Mutating an antibody against a Balneolaceae heavy-metal-associated domain

The target is a heavy-metal-associated domain-containing protein from Balneolaceae.

Target sequence: MGSIEVYKTDVEDRVTAKSIVDTIRQSLPNCNPSFDLEDCDKVLRVESLNDEINESKIRNILQDYGYHMENLP

Starting antibody Fv, numbered sequentially along each chain: VH: QVQLVQSGAEVKKPGSSVKVSCKASGYSIKQFPTHWVRQAPGQGLEWIGWINLLLGATEYNEKFKGKATITADESTNTAYMELSSLRSEDTAVYYCARGAQGIGPRYWGQGTLVTVSS VL: DIQMTQSPSTLSASVGDRVTITCRSSQSLLSSSGKNLLEWYQQKPGKAPKLLIYKAKYLISGVPARFSGSGSGTEFTLTISSLQPDDFATYYCFQAYSSPLTFGQGTKVEVK

Co-folded model of the target and the binder:
């Protein structure tokens, strides 16, 4: 009974993606993030074990690395 | 929280040197590059250079090569910039700031005024 | 070196005005990934600069929505849709495309 959100991003490389995933896990320990960099939208998928995903915190983490995220339609 | 705290103001004689420190907290200085930027009184911003410990690289604006030396100490989480052979035109506020691969300086120190006068 | 030229150098405005600042670069700032590596900073006297906008158009978290950025290639614009008292400051564009990284000369927005 968790929630899942998916986001379009502009993250390009696996090293940066790994760093972002690790930072999200540290900051939001109930979240399980993963990237699909093969997708044209460079998708970040976030699964939460509870009912809330703190989108503004995740957005700020991406901004710390110089990247942007937006909701997928 | 990310914070950069710089050493205090300095008054120096021409021909001397100064070393400005920039202590980071809330992150490791190995994770993100540290930029140095100066602002002379009443003037705009000038990029001096940066140090990127992850890449093992330091890069300088050509204008400041031979004038500025940028280093860092991971054990104290502190970046440094040394200015040599000081002249009156080196009088400025010097900022350190944290950037990243995809973004320029985002988190800034409070600035260090260096005054060079006889 | 990429030169960054802002216009105007000084702008007199009143609270509520729409303010537009232009920045031109001597070379294209469009990266191979399709992003313009152009940033906008705000600076008030005695304070460090504050990053407002990165990659020409993305707003930093906590920056008011009245700020927006646009443009591509060599010409960029910062817009304040309805100027507030807190917005009287000097604004700088900055290119993060190639070394040496360079700022524009600044645009001072002051009370009319």
């Amino acid at each position: 009974m968790g929630s899942i959100e998916v986001y379009k991003t502009d993250v390009e490389d696996r090293v940066t993606a790994k760093s972002i995933v690790d930072t999200i896990r540290q900051s939001l320990p109930n979240c399980n993030p993963s990237f699909d960099l093969e997708d044209c939208d460079k998708v970040l998928r976030v699964e939460s074990l509870n009912d809330e995903i703190n989108e503004s915190k995740i957005r700020n983490i991406l901004q710390d690395y110089g990247y942007h995220m937006e909701n997928l339609p | 929280q990310v914070q950069l705290v710089q050493s205090g103001a300095e008054v120096k004689k021409p021909g001397s040197s100064v070393k400005v420190s920039c202590k980071a907290s809330g992150y490791s200085i190995k994770q993100f590059p540290t930029h140095w930027v100066r602002q002379a009184p009443g003037q705009g911003l000038e990029w001096i250079g940066w140090i990127n410990l992850l890449l093992g690289a330091t890069e300088y604006n050509e204008k400041f090569k031979g004038k500025a030396t940028i280093t860092a100490d991971e054990s104290t989480n502190t970046a440094y910039m040394e200015l040599s052979s000081l002249r009156s035109e080196d009088t400025a506020v010097y900022y350190c700031a944290r950037g990243a691969q995809g973004i320029g300086p985002r988190y800034w120190g409070q600035g260090t005024l260096v005054t060079v006068s006889s | 070196d990429i030169q960054m030229t802002q216009s105007p150098s000084t702008l007199s405005a009143s609270v509520g005005d729409r303010v537009t600042i232009t920045c031109r670069s001597s070379q294209s700032l469009l990266s191979s990934s399709g992003k313009n590596l152009l940033e906008w900073y705000q600076q008030k006297p005695g304070k460090a600069p504050k990053l407002l906008i990165y990659k020409a158009k993305y707003l930093i978290s906590g920056v008011p929505a009245r700020f927006s950025g646009s443009g591509s290639g060599t010409e960029f614009t910062l817009t304040i849709s309805s100027l507030q008292p807190d917005d009287f400051a000097t604004y700088y564009c900055f290119q993060a495309y190639s070394s040496p990284l360079t700022f524009g000369q600044g645009t001072k927005v002051e009370v009319k």

Nothing here is measured in a lab: every structure and every verdict on a mutation comes from a computed prediction.

What does light-chain K55->F, in CDR-L2, do to the starting design, our first baseline? It is predicted to impair binding. The lysine forms a salt bridge with target D10 and a hydrogen bond to the backbone of target G66. The mutant cannot be placed reliably, but phenylalanine can make neither bond, which probably explains the loss.

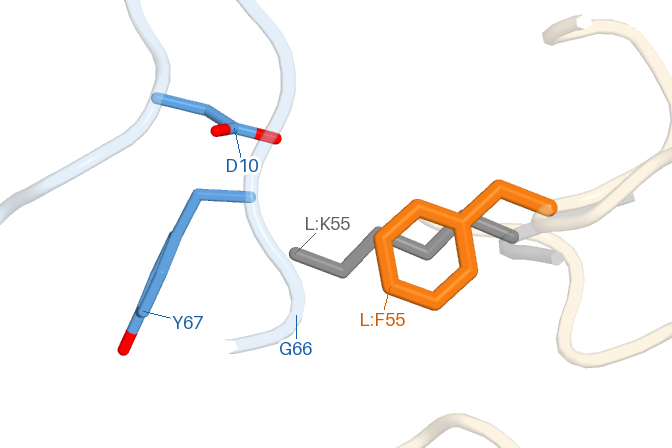
Light-chain K55->F near target D10, G66 and Y67, with the old side chain gray, the new one orange and target residues blue. Each close-up shows one of several predicted models, with close polar atoms joined by dashes; only those that persist from model to model count as bonds in the text.

How do heavy-chain A100->W and light-chain Y58->Q fare together? The pair ranks lower. In the baseline, A100 in CDR-H3 rests against target Y65, and Y58 in CDR-L2 against target H68. Tryptophan may crowd the first site, and glutamine removes a ring from the second, but the mutant has no dependable pose and neither mutation can be singled out.

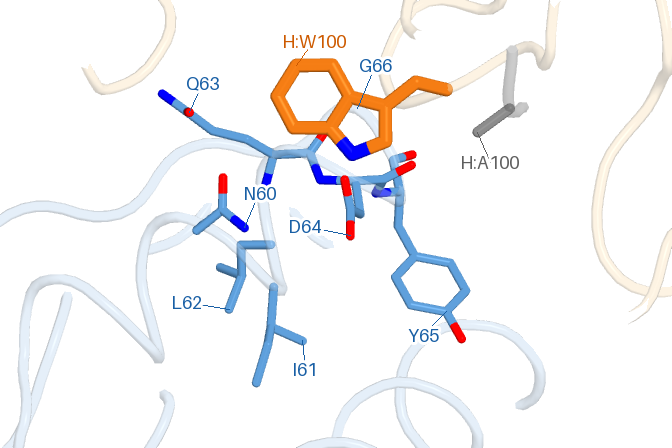
Heavy-chain A100->W, overlaid on the baseline pose, near target N60 through G66.

What follows from light-chain S61->L in CDR-L2? Predicted affinity rises. Serine hydrogen-bonds to target Q63 through both its side chain and its backbone. Leucine keeps the backbone bond and lies against S56 and N60 on the target helix, so the added packing seems to outweigh the lost hydroxyl. This mutant becomes the baseline.

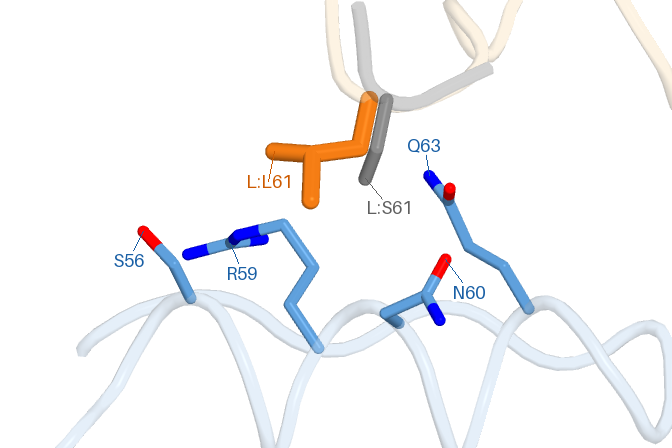
Light-chain S61->L beside target S56, R59, N60 and Q63.

How does heavy-chain G102->K in CDR-H3 compare? It ranks about level, and the baseline stays. Glycine only grazes target Y65 and G66, whereas lysine forms a salt bridge with target E12 and packs against G66 and Y67. Meanwhile, light-chain K35 loses its salt bridge with target D10, so the changes may cancel.

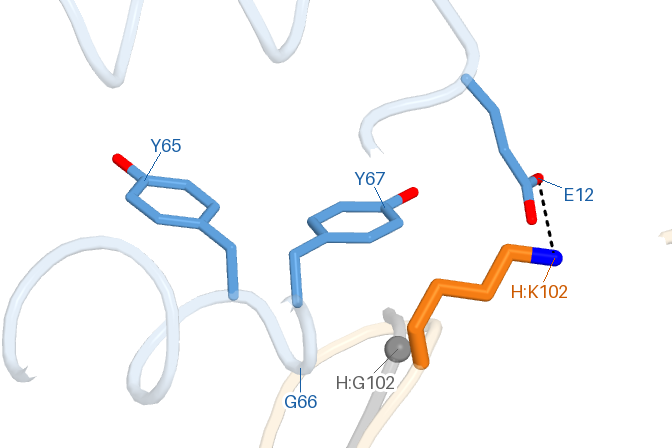
Heavy-chain G102->K with target E12, Y65, G66 and Y67.

What happens with heavy-chain R106->S, also in CDR-H3? The calculation disfavors it. Arginine reaches the target helix, hydrogen-bonding to N60 and pairing with the negative charge of D64. Serine, short and neutral, holds no lasting contact, and a new touch between light-chain I60 and target Q63 apparently fails to compensate.

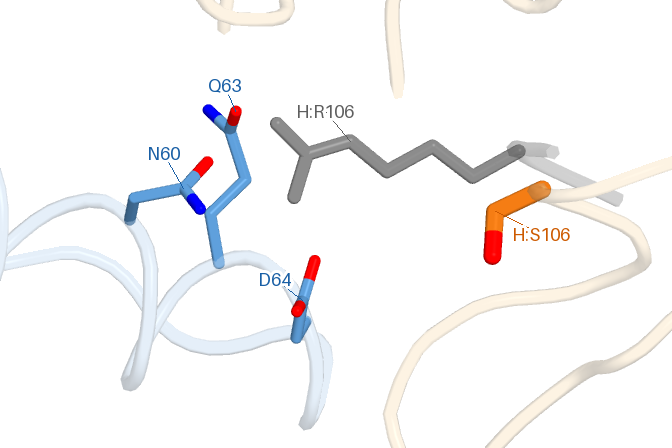
Heavy-chain R106->S opposite target N60, Q63 and D64.

What is the effect of light-chain Y54->Q, in the framework? Predicted affinity is about unchanged, and the mutation is not kept. Tyrosine lies across target Q63, G66 and Y67 and hydrogen-bonds to the Y67 backbone. Glutamine still touches G66 but bonds to the Q63 backbone instead. Heavy-chain R106 gains a bond to the target N60 backbone, while light-chain K55 loses its salt bridge with target D10. These trades may roughly balance.

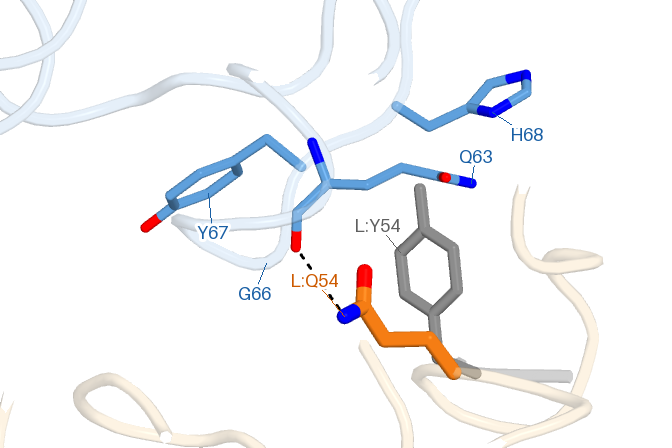
Light-chain Y54->Q among target Q63, G66, Y67 and H68.

Where does heavy-chain R98->Y in CDR-H3 rank? It comes out about even, leaving the baseline in place. The salt bridge to target D64 disappears, and tyrosine finds no steady partner. New hydrogen bonds, from heavy-chain Q31 to target Y65 and from heavy-chain R106 to the target N60 backbone, may make up the difference.

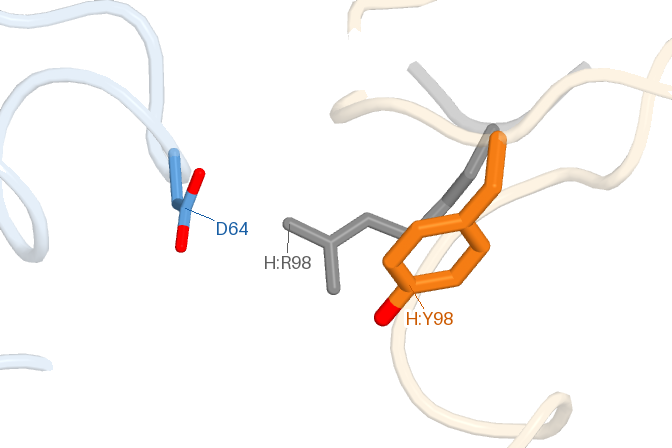
Heavy-chain R98->Y near target D64.

What comes of combining heavy-chain A100->I with light-chain L61->G? The result is a large predicted loss. The mutant has no trustworthy pose to inspect. Isoleucine adds branched bulk where alanine meets target Y65, and glycine removes the side chain that covers target S56 and N60. Either or both could be responsible.

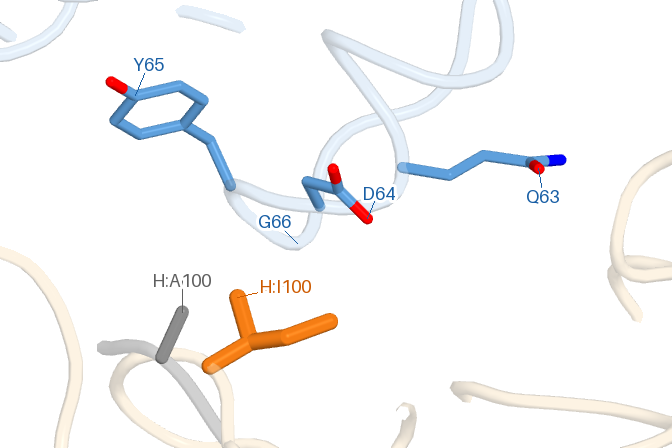
Heavy-chain A100->I near target Q63, D64, Y65 and G66.

How does light-chain L61->Q fare on its own? It ranks lower. Glutamine keeps the backbone hydrogen bond to target Q63 and the packing against S56, but loses leucine's contact with N60. This patch of helix seems to suit a nonpolar side chain, even though its own residues are polar.

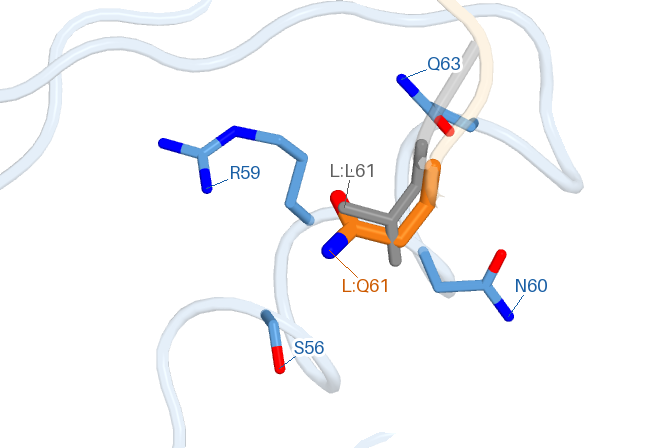
Light-chain L61->Q beside target S56, R59, N60 and Q63.

What does light-chain S31->D in CDR-L1 do? It is predicted to improve binding. Neither serine nor aspartate makes a steady contact with the target here, so the contacts do not explain the gain. D31 joins L61 in the light chain of the baseline.

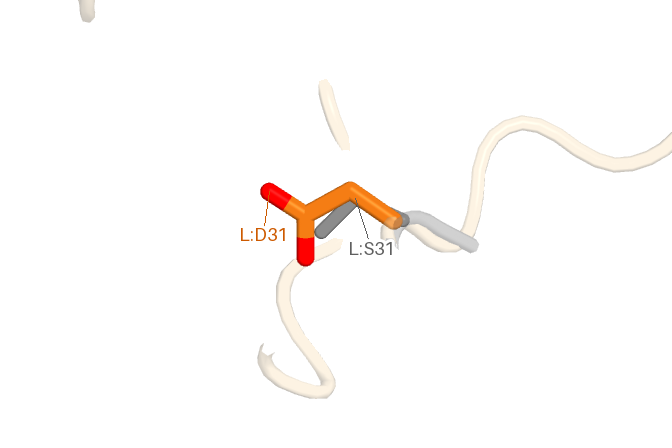
Light-chain S31->D, with no target residue close enough to be drawn.

What happens when heavy-chain G102->D and R106->D are made together? Predicted affinity falls sharply. Position 102 lies within a lysine's reach of target E12, and R106 pairs with target D64, so both aspartates would sit near acidic residues. Repulsion is plausible, along with the loss of arginine's bonds, but the mutant's pose is uncertain and the two effects cannot be separated.

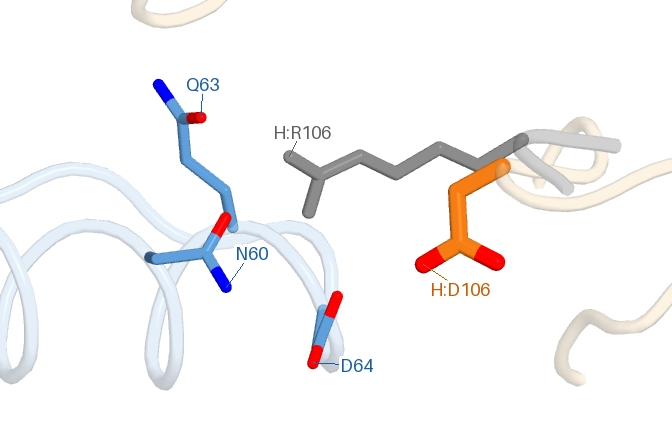
Heavy-chain R106->D, overlaid on the baseline pose, near target N60, Q63 and D64.

How does heavy-chain R106->P with light-chain Y54->D compare? The calculation strongly disfavors the pair. No reliable pose emerges. Proline cannot reproduce arginine's bonds to target N60 and D64 and may distort the loop, while aspartate replaces the ring over target Q63, G66 and Y67 with a small charged group. The share of each is unknown.

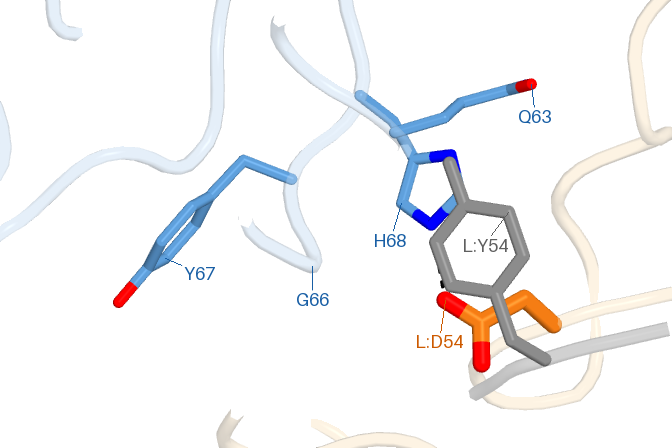
Light-chain Y54->D among target Q63, G66, Y67 and H68.

What is the result of heavy-chain I103->N in CDR-H3? It is a predicted loss. Isoleucine packs against target G66, whose lack of a side chain allows a close approach. Asparagine hydrogen-bonds to the G66 backbone instead, and heavy-chain R98 gains packing against target D64. Nonpolar cover appears to be worth more here than the new bond.

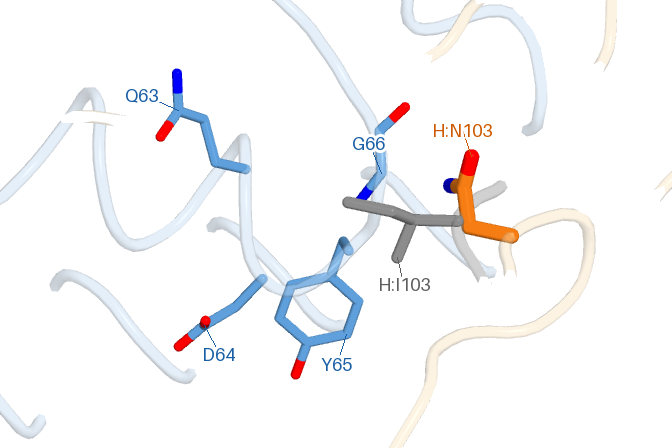
Heavy-chain I103->N near target Q63, D64, Y65 and G66.

Where do light-chain Y54->H and L61->E rank together? They rank far lower. Glutamate keeps leucine's contacts with target N60 and Q63, packs against and hydrogen-bonds to S56, and forms a salt bridge with R59. Histidine, however, retains only G66 among tyrosine's partners, and light-chain K55 loses its salt bridge with target D10. Neither mutation is tested alone, but added polar contacts clearly do not guarantee a predicted gain.

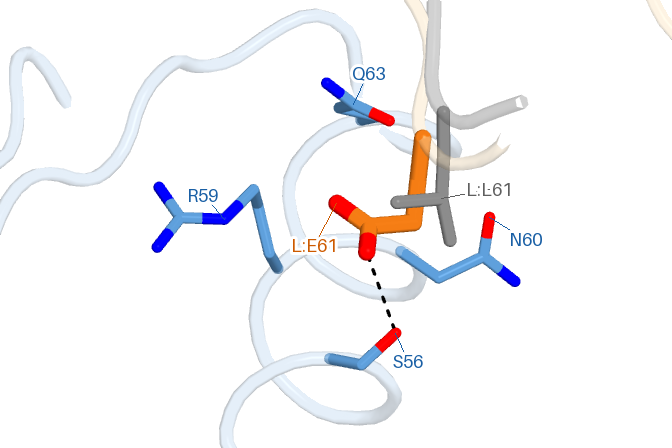
Light-chain L61->E beside target S56, R59, N60 and Q63.

What does heavy-chain R106->I do? It is predicted to impair binding severely. Isoleucine merely brushes target Q63 and D64, giving up arginine's hydrogen bond to N60 and salt bridge with D64. Heavy-chain R98 gains a bond to the D64 backbone, which is not enough. Taken with the serine mutant, this suggests a need for reach and positive charge.

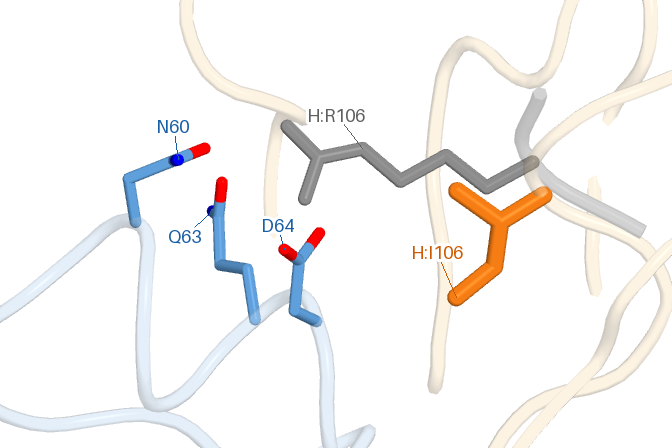
Heavy-chain R106->I opposite target N60, Q63 and D64.

What is the effect of light-chain Y58->K? Predicted affinity drops steeply. Tyrosine packs against H68 in a target loop, and a flexible, charged lysine is probably a poor substitute for that flat ring. This fits the earlier pair containing Y58->Q, though neither mutant yields a pose firm enough to confirm it.

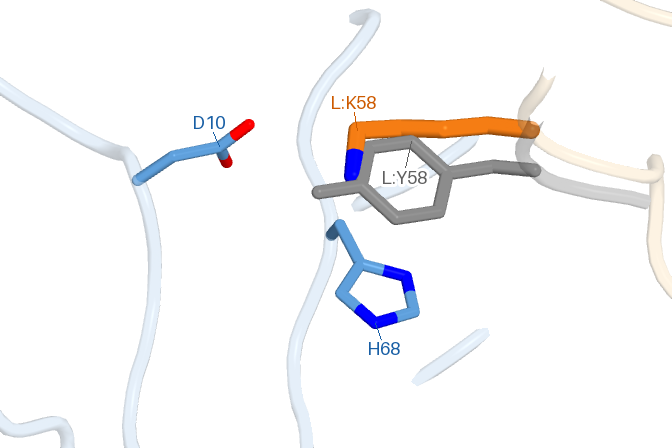
Light-chain Y58->K with target D10 and H68.

How do heavy-chain P33->L and G102->K fare together? The calculation favors the pair, which becomes the baseline. Where glycine scarcely meets the target, lysine again pairs with target E12 and packs against G66 and Y67. Position 33, in CDR-H1, has no steady target contact as either proline or leucine. G102->K alone made little difference earlier, but that baseline lacked light-chain D31, so the gain cannot be assigned to either mutation. This time, light-chain K35 has its salt bridge with target D10.

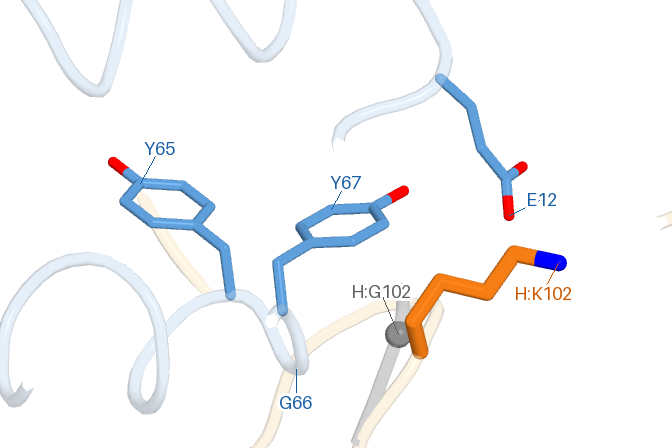
Heavy-chain G102->K with target E12, Y65, G66 and Y67.

This last mutant is the best design overall, carrying light-chain S61->L and S31->D and heavy-chain P33->L and G102->K. It ranks far above the start, and its interface is predicted with confidence.

Final sequence: VH: QVQLVQSGAEVKKPGSSVKVSCKASGYSIKQFLTHWVRQAPGQGLEWIGWINLLLGATEYNEKFKGKATITADESTNTAYMELSSLRSEDTAVYYCARGAQKIGPRYWGQGTLVTVSS VL: DIQMTQSPSTLSASVGDRVTITCRSSQSLLDSSGKNLLEWYQQKPGKAPKLLIYKAKYLILGVPARFSGSGSGTEFTLTISSLQPDDFATYYCFQAYSSPLTFGQGTKVEVK

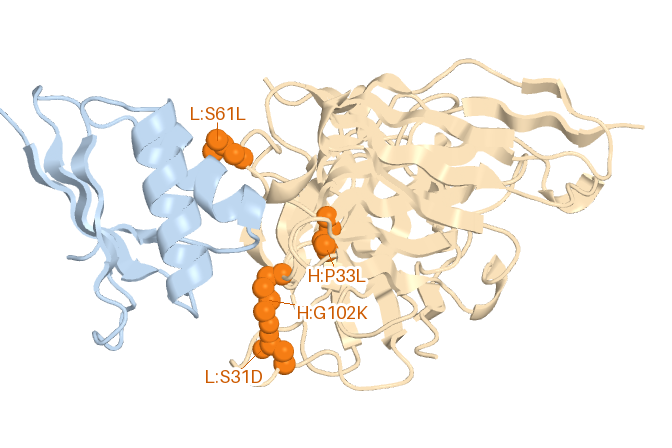
The final complex, with the target pale blue, the antibody pale orange and side chains that differ from the start as orange spheres.

The predictions favor positive side chains facing this target's acidic residues: heavy-chain R106 at D64, light-chain K55 and K35 at D10 and, in the final combination, heavy-chain K102 at E12. Of these, R106 and K55 have direct support from single mutations. Heavy-chain R98 also pairs with target D64, yet tyrosine replaces it at little predicted cost.

Elsewhere they favor nonpolar or aromatic packing: light-chain L61 on target S56 and N60, heavy-chain I103 on target G66, and light-chain Y58 on target H68. Light-chain Y54 spans target Q63, G66 and Y67, although glutamine is tolerated there. Heavy-chain F32, A100 and Y107 complete the contact around target D64 and Y65. Light-chain D31 is favored for reasons the contacts leave open, even though it ends up near the like charge of target E12.

The predictions argue against removing the charge of heavy-chain R106 or light-chain K55, and against swapping the packing side chains at heavy-chain 103 or light-chain 58 and 61 for polar ones. Bulk at heavy-chain 100 and acids at heavy-chain 102 or light-chain 54 also look risky, though each appears only in paired mutations.